User: The target is an anti-sigma factor from Actinomycetota, possibly just one domain of it.

Target sequence: MISMVGAGSERDARASIELQPQDEAGNWPMQVLVRGLEPSRDRDDFYELWLTRDGRTIASCGRFIVAGGLTTVQLSVPYGLRRYDGWVVTRAGSDEILLTTS

Starting antibody Fv, numbered sequentially along each chain: VH: EVQLQESGTELVKPGASVKISCKASGYTFTYYGMHWVKQRPEQGLEWIGYIWVYMGKIKYNEKFKVKATLTADQSSSTAYMQLNSLTSEDSAVYFCKRRPGSRTKIAYWGQGTTLTVSS VL: DIELTQSPSSLSASLGGKVTITCKASQDISYLNGWYQHKPGKGPRLLIHYTNKLAPGIPSRFRGSGSGRDYSFSISNLEGGDIATYYCLQESYLSTFGGGTKLEIK

Structure prediction before any mutation:
């Protein structure tokens, strides 16, 4: 269970990531639960989860749409996760880090 | 509170270079892009580009990609814009700007740096 | 690359009157990021964000509307302090300002 908290302007936003066992093809499935982010207005208004290292984004884990209330999404990544030290969430068309692990 | 403090007014000769700074405070510098805008009375406002340290992104308006170079120093929370091969057309007020956050909906602007290029 | 075509480029109106300025995008955008007021010697001031939302401290005589490619901005009950140049701004695909509208008040 990986917990994420809101960056400055999204102080009350929260997310959790539950990693699932690596599958036979080497992918890491995960369930992401998100609350407190603005609902997406359309499919082009997506959020994106990123792996980070040393204060920089390194790799995308996928995109998702936020509905009102609690949003649950299933993502999967083919990366060796031990190479990364954190996670962040961004929104399409924005230049703000919205959620971070810290 | 969020503040953007630009370097002071510059008077320079044609052909020189100048580096304008924008020191950010009141927020986590690397979590937001820093934008630069040129203002001239007859040409209005022109977006130059942005740098977003955390995402490793630097983007330029095509008109400015040769003229301007954007950099940042995370340790001092300072963004920089270098303008090269100055001409009288580069005389303007230059603003750094942070876009609105998702909650506050307010952009933050530096006070402006007046650059005068004269022979 | 998104272009914003702002109309008119200048206009003149009377105190207490109303003006409307339009901003047309070269392709559909989800919303218009802002309408800015710019006066000589001052930094740009955000009036309207997210197409039609008033920025903090902006009176309701300023209004924005629109969708897709077509956006408009109006000022009612014009005051002398409204003499300025007004710009639309989009930031969905890199940032682009409209060409500006100079407002004069007689």
């Amino acid at each position: 269970m990986i917990s994420m908290v809101g960056a400055g302007s999204e102080r009350d936003a929260r997310a959790s990531i539950e990693l699932q066992p690596q599958d036979e093809a080497g992918n890491w499935p995960m369930q992401v639960l998100v609350r407190g982010l603005e609902p997406s207005r359309d499919r082009d208004d997506f959020y994106e989860l990123w792996l980070t290292r040393d204060g920089r984004t390194i790799a995308s884990c996928g995109r998702f749409i936020v509905a009102g209330g609690l949003t649950t999404v299933q993502l999967s990544v083919p990366y060796g996760l031990r190479r990364y030290d954190g996670w962040v969430v961004t929104r399409a068309g924005s230049d703000e880090i919205l959620l971070t692990t810290s | 509170e969020v503040q953007l403090q630009e370097s002071g007014t510059e008077l320079v000769k044609p052909g020189a270079s100048v580096k304008i700074s924008c020191k950010a405070s009141g927020y986590t510098f690397t979590y937001y892009g820093m934008h630069w805008v040129k203002q001239r009375p007859e040409q209005g406002l022109e977006w130059i580009g942005y740098i977003w340290v955390y995402m490793g992104k630097i983007k330029y308006n095509e008109k400015f990609k040769v003229k301007a170079t954007l950099t940042a120093d995370q340790s001092s929370s300072t963004a920089y814009m270098q303008l090269n091969s100055l001409t009288s057309e580069d005389s303007a007020v230059y603003f750094c700007k942070r876009r609105p956050g998702s909650r506050t909906k307010i952009a933050y602007w530096g006070q402006g740096t007046t650059l005068t290029v004269s022979s | 690359d998104i272009e914003l075509t702002q109309s008119p480029s200048s206009l003149s109106a009377s105190l207490g009157g109303k003006v409307t300025i339009t901003c047309k995008a070269s392709q559909d955008i989800s919303y218009l990021n802002g309408w800015y007021q710019h006066k000589p010697g001052k930094g740009p001031r955000l009036l309207i964000h997210y197409t039609n939302k008033l920025a903090p401290g902006i009176p309701s005589r300023f209004r924005g509307s629109g969708s897709g490619r077509d956006y408009s901005f109006s000022i009612s009950n014009l005051e002398g302090g409204d003499i300025a140049t007004y710009y639309c701004l989009q930031e969905s695909y890199l940032s682009t300002f409209g060409g500006g509208t100079k407002l004069e008040i007689k």

Reply: All structures and binding effects here are model predictions, so experiments might show something different.

User: What does heavy G33->Y do? The glycine makes a backbone hydrogen bond with the target's D95.

Reply: Predicted binding is greatly reduced, and the starting design remains the incumbent. The model cannot place the mutant reliably. With the backbones so close, there is probably no room for a ring.

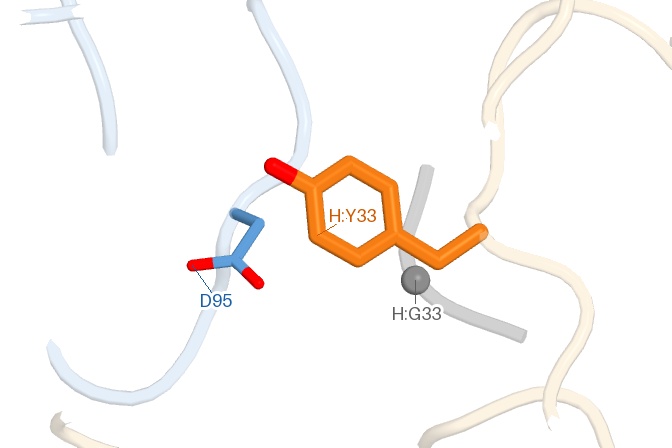
Heavy G33->Y near D95, with the old side chain gray, the new one orange and target residues blue. Here and below, any dashes link polar atoms that lie close in one sampled model; the discussion ignores those that don't recur across predictions.

User: And heavy Y54->M, in CDR-H2? The tyrosine lies against the target's T52, G55, R56, T57, V88 and I97, bonding backbone to backbone with T57.

Reply: Predicted affinity increases, making this mutant the incumbent. Methionine touches the target's G55, V88 and I97, keeps the T57 bond and adds another from its backbone to T57, though heavy V53 loses its bond to R56. A flexible side chain may let the loop settle better against that strand.

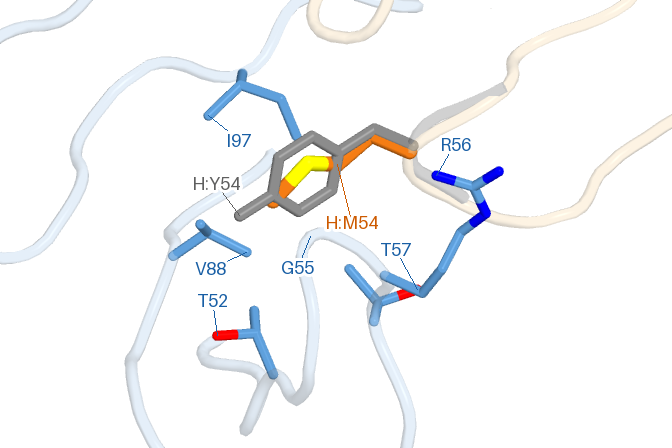
Heavy Y54->M among the target's T52, G55, R56, T57, V88 and I97.

User: In CDR-H3, heavy S102 hydrogen-bonds to the target's E10 and, through its backbone, to S9 and E96. What about S102->T?

Reply: The mutant is far less likely to bind, by the model, and has no dependable pose. Threonine keeps the hydroxyl, so its extra methyl may sit badly in the loop as it stands.

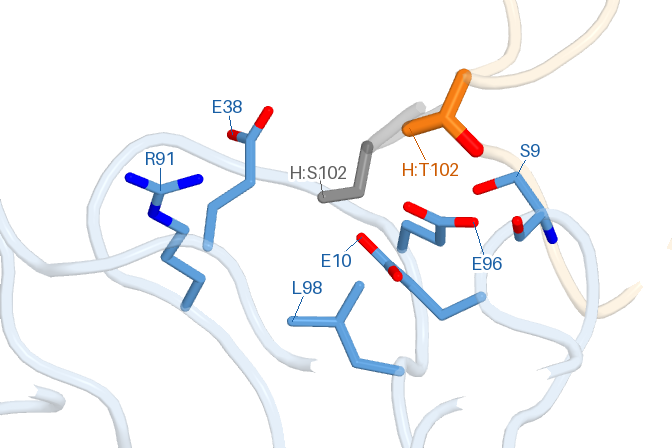
Heavy S102->T overlaid on the incumbent's pose, near the target's S9, E10, R91 and E96.

User: Heavy M55 rests on the target's W50, T57, T90 and I97. How does M55->H fare?

Reply: Predicted affinity decreases sharply, and no convincing complex forms. A polar ring probably suits this largely hydrophobic patch poorly.

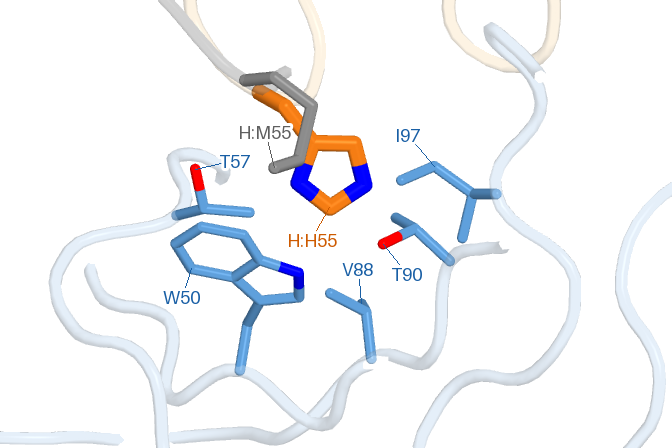
Heavy M55->H overlaid on the incumbent's pose, beside the target's W50, T57, T90 and I97.

User: What about heavy M55->Y + R103->Y? Besides that methionine, it replaces an arginine that touches the target's S9, forms a salt bridge with E10 and bonds to the G36 backbone.

Reply: The prediction scores far below the incumbent. The antibody docks differently, with heavy Y55 on the target's I65 and heavy Y103 grazing R63. Losing the charge or burying a hydroxyl could be responsible, but the pair cannot separate them.

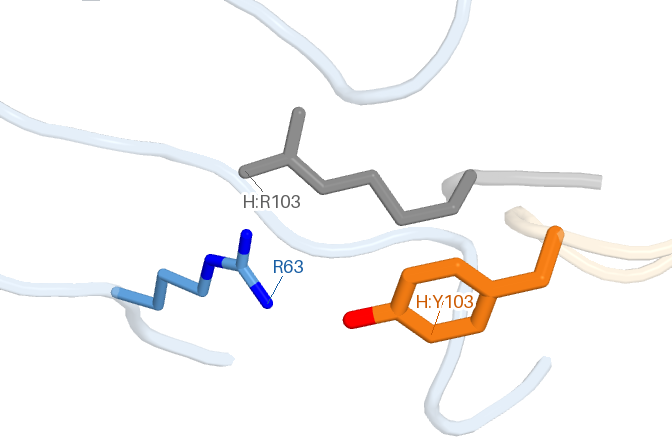
Heavy R103->Y near the target's R63, with the incumbent overlaid on the mutant's pose.

User: And heavy M55->F alone, on that same patch around the target's W50?

Reply: Predicted binding is essentially unchanged, so methionine stays. Phenylalanine keeps the target's W50, T57 and T90 but not I97, while heavy W52 loses T90 and S94. The patch seems to accept a nonpolar ring, which points to polarity as histidine's problem.

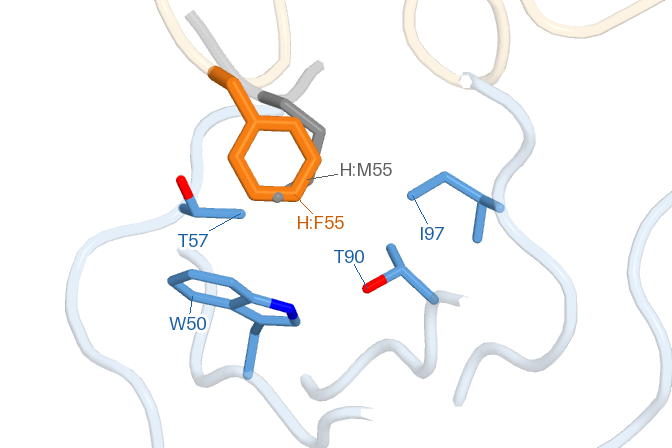
Heavy M55->F with the target's W50, T57, T90 and I97.

User: Next is heavy Y31->N + G101->N. The tyrosine contacts the target's A7 and I97, with a backbone bond to I97, and the glycine only brushes S9 and E96.

Reply: By the model, this mutant is much less likely to bind. Heavy N31 holds the target's I97 but loses A7, and heavy N101 presses against S9 and E96. The bonds from heavy Q74 to R56 and heavy S102 to E96 disappear. Lost aromatic packing, crowding in CDR-H3 or both could be the cause.

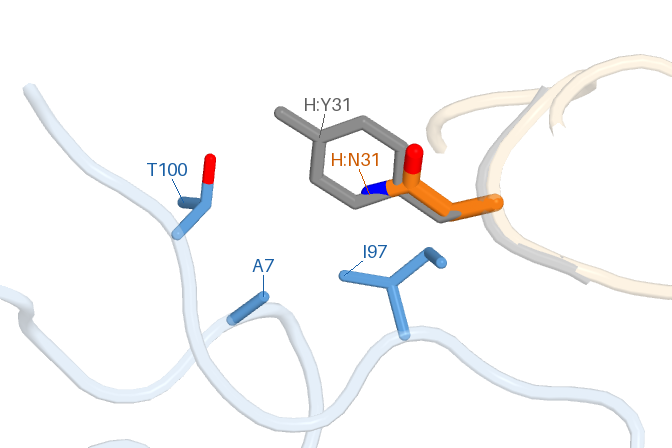
Heavy Y31->N near the target's A7, I97 and T100.

User: Heavy Y32 lies against the target's E96 and hydrogen-bonds to it. What happens with Y32->V?

Reply: Predicted binding is improved, and the change is carried forward. Valine still touches the target's E96, without the bond. Heavy Y31 now contacts and bonds to T100, and heavy V53 regains R56, while heavy M55 loses I97 and heavy R99 loses its bond to G93. The smaller residue may let its neighbor seat better.

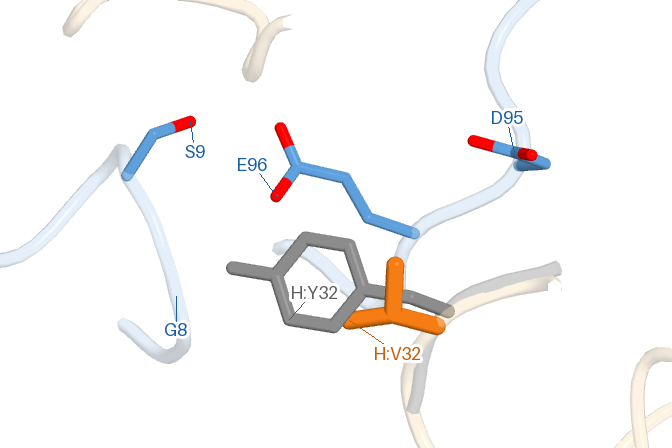
Heavy Y32->V beside the target's G8, S9, D95 and E96.

User: What about heavy M54->N + R103->H? The methionine now touches the target's T52, G55 and I97 and bonds to T57, while the arginine still pairs with E10 and bonds to G36.

Reply: Predicted affinity falls steeply. Heavy N54 hydrogen-bonds to the target's G55 and T57 but loses T52. Heavy H103 stays against S9 and E10, with neither the salt bridge nor the G36 bond. New polar bonds apparently cannot offset the losses, though neither change can be blamed individually.

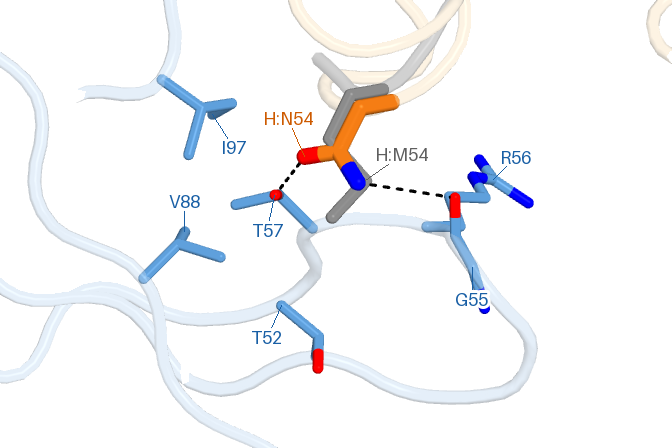
Heavy M54->N among the target's T52, G55, R56, T57, V88 and I97.

User: And heavy G101->H, where the glycine just skims the target's S9 and E96?

Reply: It scores below the incumbent in the prediction. Histidine leans on the target's S9, and heavy R99 gains a bond to G93 and a salt bridge with D95. However, heavy S102 loses its bonds to R91 and E96, and heavy T104 leaves S9. The bulk probably displaces the loop.

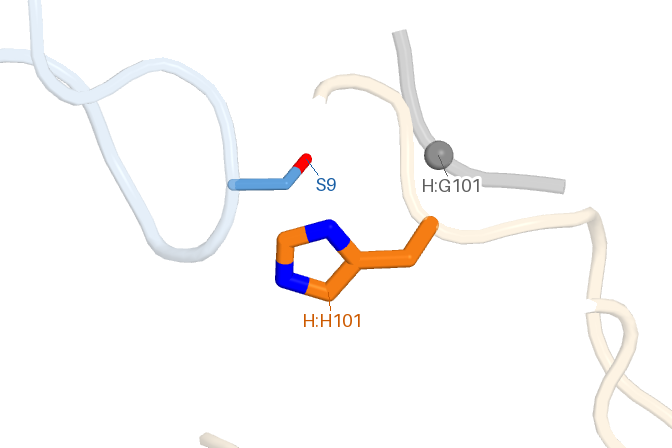
Heavy G101->H near the target's S9, with the incumbent overlaid on the mutant's pose.

User: What does heavy G33->A do at the backbone bond with the target's D95?

Reply: Predicted binding is severely reduced, with no trustworthy pose. Even a methyl seems too much, suggesting that the site needs glycine's small size or backbone freedom.

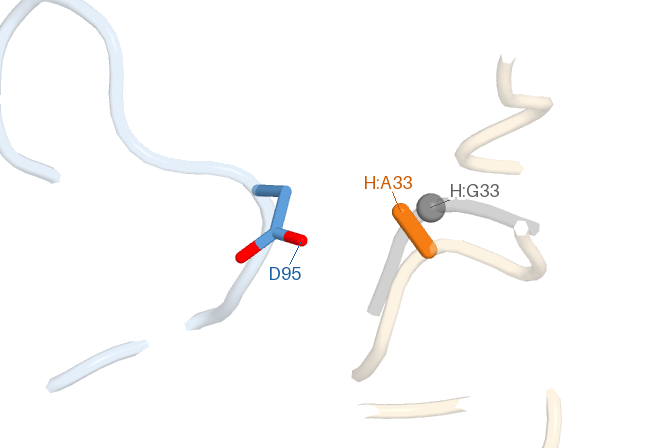
Heavy G33->A beside the target's D95.

User: How about heavy G101->S + S102->T? The glycine lightly touches the target's S9 and E96, and the serine bonds to S9, E10, R91 and E96.

Reply: This mutant is more likely to bind, by the model, and becomes the incumbent. Heavy S101 remains a light contact, and heavy T102 keeps only the backbone bond to the target's E96, so the contacts do not explain the gain. The same threonine fares badly alone, so context seems to matter, whether from heavy S101 or the intervening Y32->V.

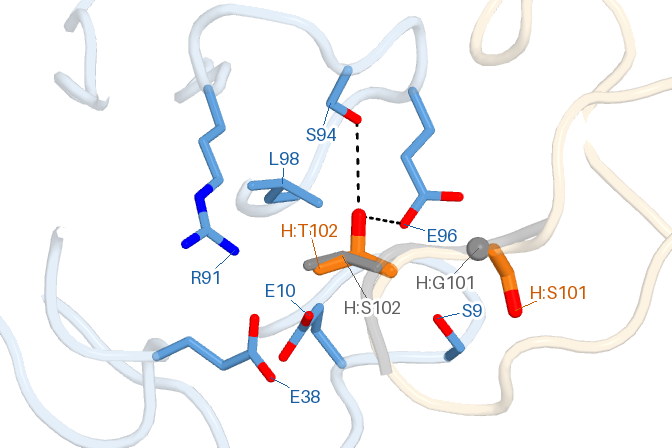
Heavy G101->S + S102->T near the target's S9, E10, R91 and E96.

User: Heavy Y31 covers the target's A7, I97 and T100, bonding to the last two. What about Y31->G?

Reply: Predicted affinity decreases greatly. Only the backbone bond to the target's I97 survives, so the ring and its hydroxyl likely supply much of this position's grip.

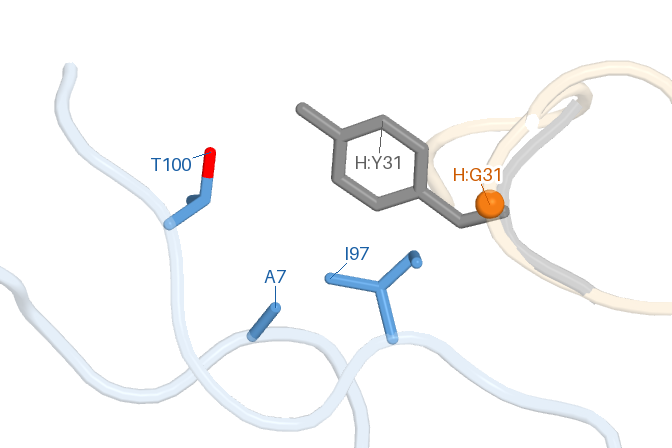
Heavy Y31->G with the target's A7, I97 and T100.

User: Light S30, in CDR-L1, has no consistent contact with the target. What does S30->H do?

Reply: Predicted binding is about the same, and serine stays. Histidine finds no lasting partner either, although heavy T102 picks up the target's L98. The position probably lies too far out to matter much.

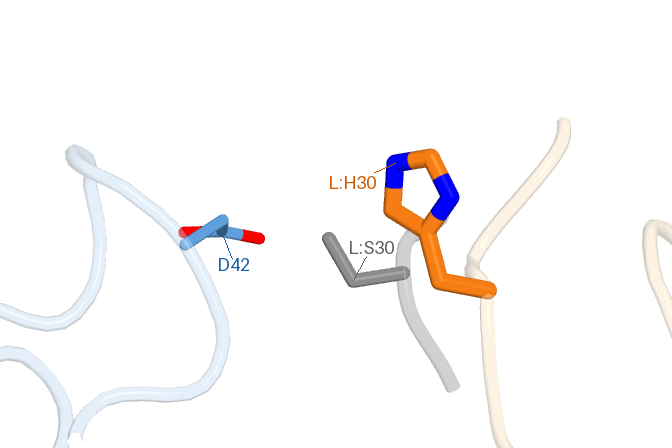
Light S30->H and the target's D42.

User: And heavy M54->S + light Y50->D? The methionine sits on the target's T52, G55 and I97, and the tyrosine on R41.

Reply: Predicted binding is reduced. Heavy S54 bonds to the target's G55 and T57 backbones but gives up the packing, and light D50 hardly reaches R41 despite its opposite charge. Heavy W52 also loses I97, and heavy Q74 loses R56. Both changes remove packing surface, so either may contribute.

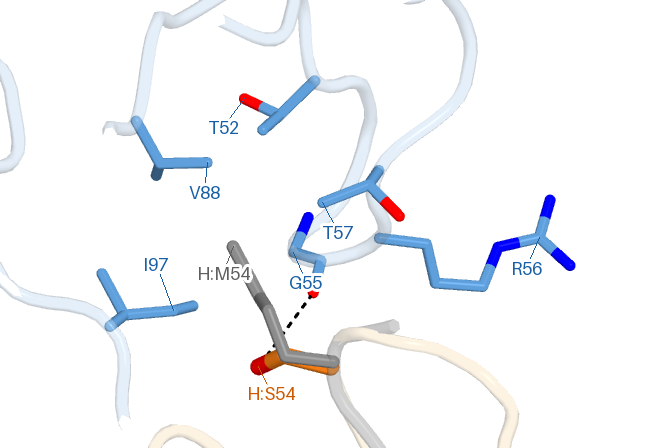
Heavy M54->S among the target's T52, G55, R56, T57, V88 and I97.

User: What about heavy Y31->K + R103->K? The tyrosine holds the target's A7, I97 and T100, and the arginine S9, E10 and G36.

Reply: The model scores it far below the incumbent. Heavy K31 only grazes the target's I97, heavy K103 has no stable contact, and heavy Q74 loses R56. Charge alone does not seem to preserve arginine's contacts, although losing the tyrosine could itself explain the drop.

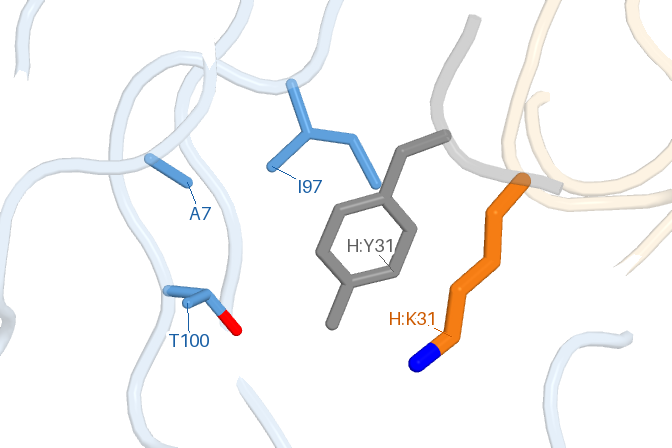
Heavy Y31->K near the target's A7, I97 and T100.

User: And heavy M54->L alone, where methionine touches the target's T52, G55 and I97 and bonds to T57?

Reply: Predicted affinity decreases by a wide margin. Leucine keeps the T57 bonds and contacts the target's G55, R56, V88 and I97, but T52 is lost, as is heavy Q74's bond to R56. Branching may fit poorly, though these modest shifts hardly explain so large a fall.

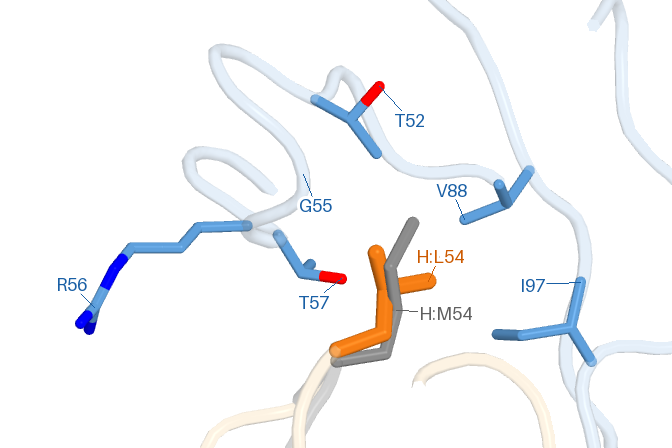
Heavy M54->L among the target's T52, G55, R56, T57, V88 and I97.

User: Which design comes out best?

Reply: The one with heavy Y32->V + Y54->M + G101->S + S102->T. It has a confidently modelled interface and is far more likely to bind than the starting design, by the model.

Final sequence: VH: EVQLQESGTELVKPGASVKISCKASGYTFTYVGMHWVKQRPEQGLEWIGYIWVMMGKIKYNEKFKVKATLTADQSSSTAYMQLNSLTSEDSAVYFCKRRPSTRTKIAYWGQGTTLTVSS VL: DIELTQSPSSLSASLGGKVTITCKASQDISYLNGWYQHKPGKGPRLLIHYTNKLAPGIPSRFRGSGSGRDYSFSISNLEGGDIATYYCLQESYLSTFGGGTKLEIK

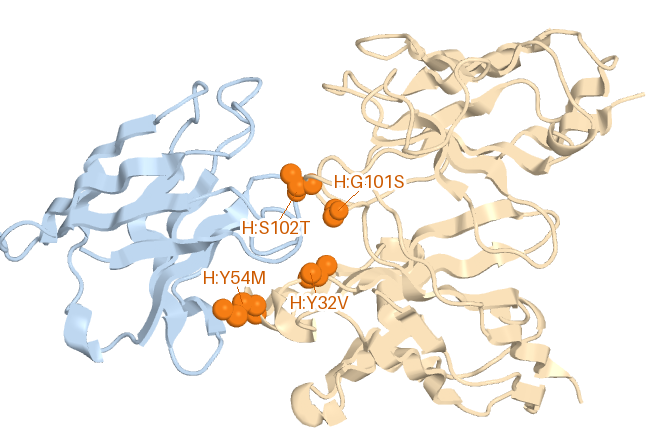
The final complex, with the target pale blue, the antibody pale orange and the changed side chains as orange spheres.

User: What does this target want from a binder?

Reply: The predictions favor an interface carried by the heavy chain, centered on the target's D95 to I97 loop. Heavy Y31 supplies an aromatic ring and a hydrogen bond to T100, valine beats tyrosine at heavy 32, and heavy G33 allows close backbone pairing with D95. Heavy H35, W52 and R99 also hold that loop, and heavy Q74 bonds to R56, though none is tested by a change.

Near the target's T57 and W50, the model prefers methionine at heavy 54 and a nonpolar methionine or phenylalanine at heavy 55. In CDR-H3, it favors a small residue at 101, with T102 benefiting only in a design that also has S101 and V32. Heavy R103, paired with the target's E10, and light Y50, against R41, look worth keeping, though both are only replaced alongside other changes.

The predictions argue against any side chain at heavy 33, removing the ring at heavy 31, leucine at heavy 54, polar rings at heavy 55 and bulk at heavy 101.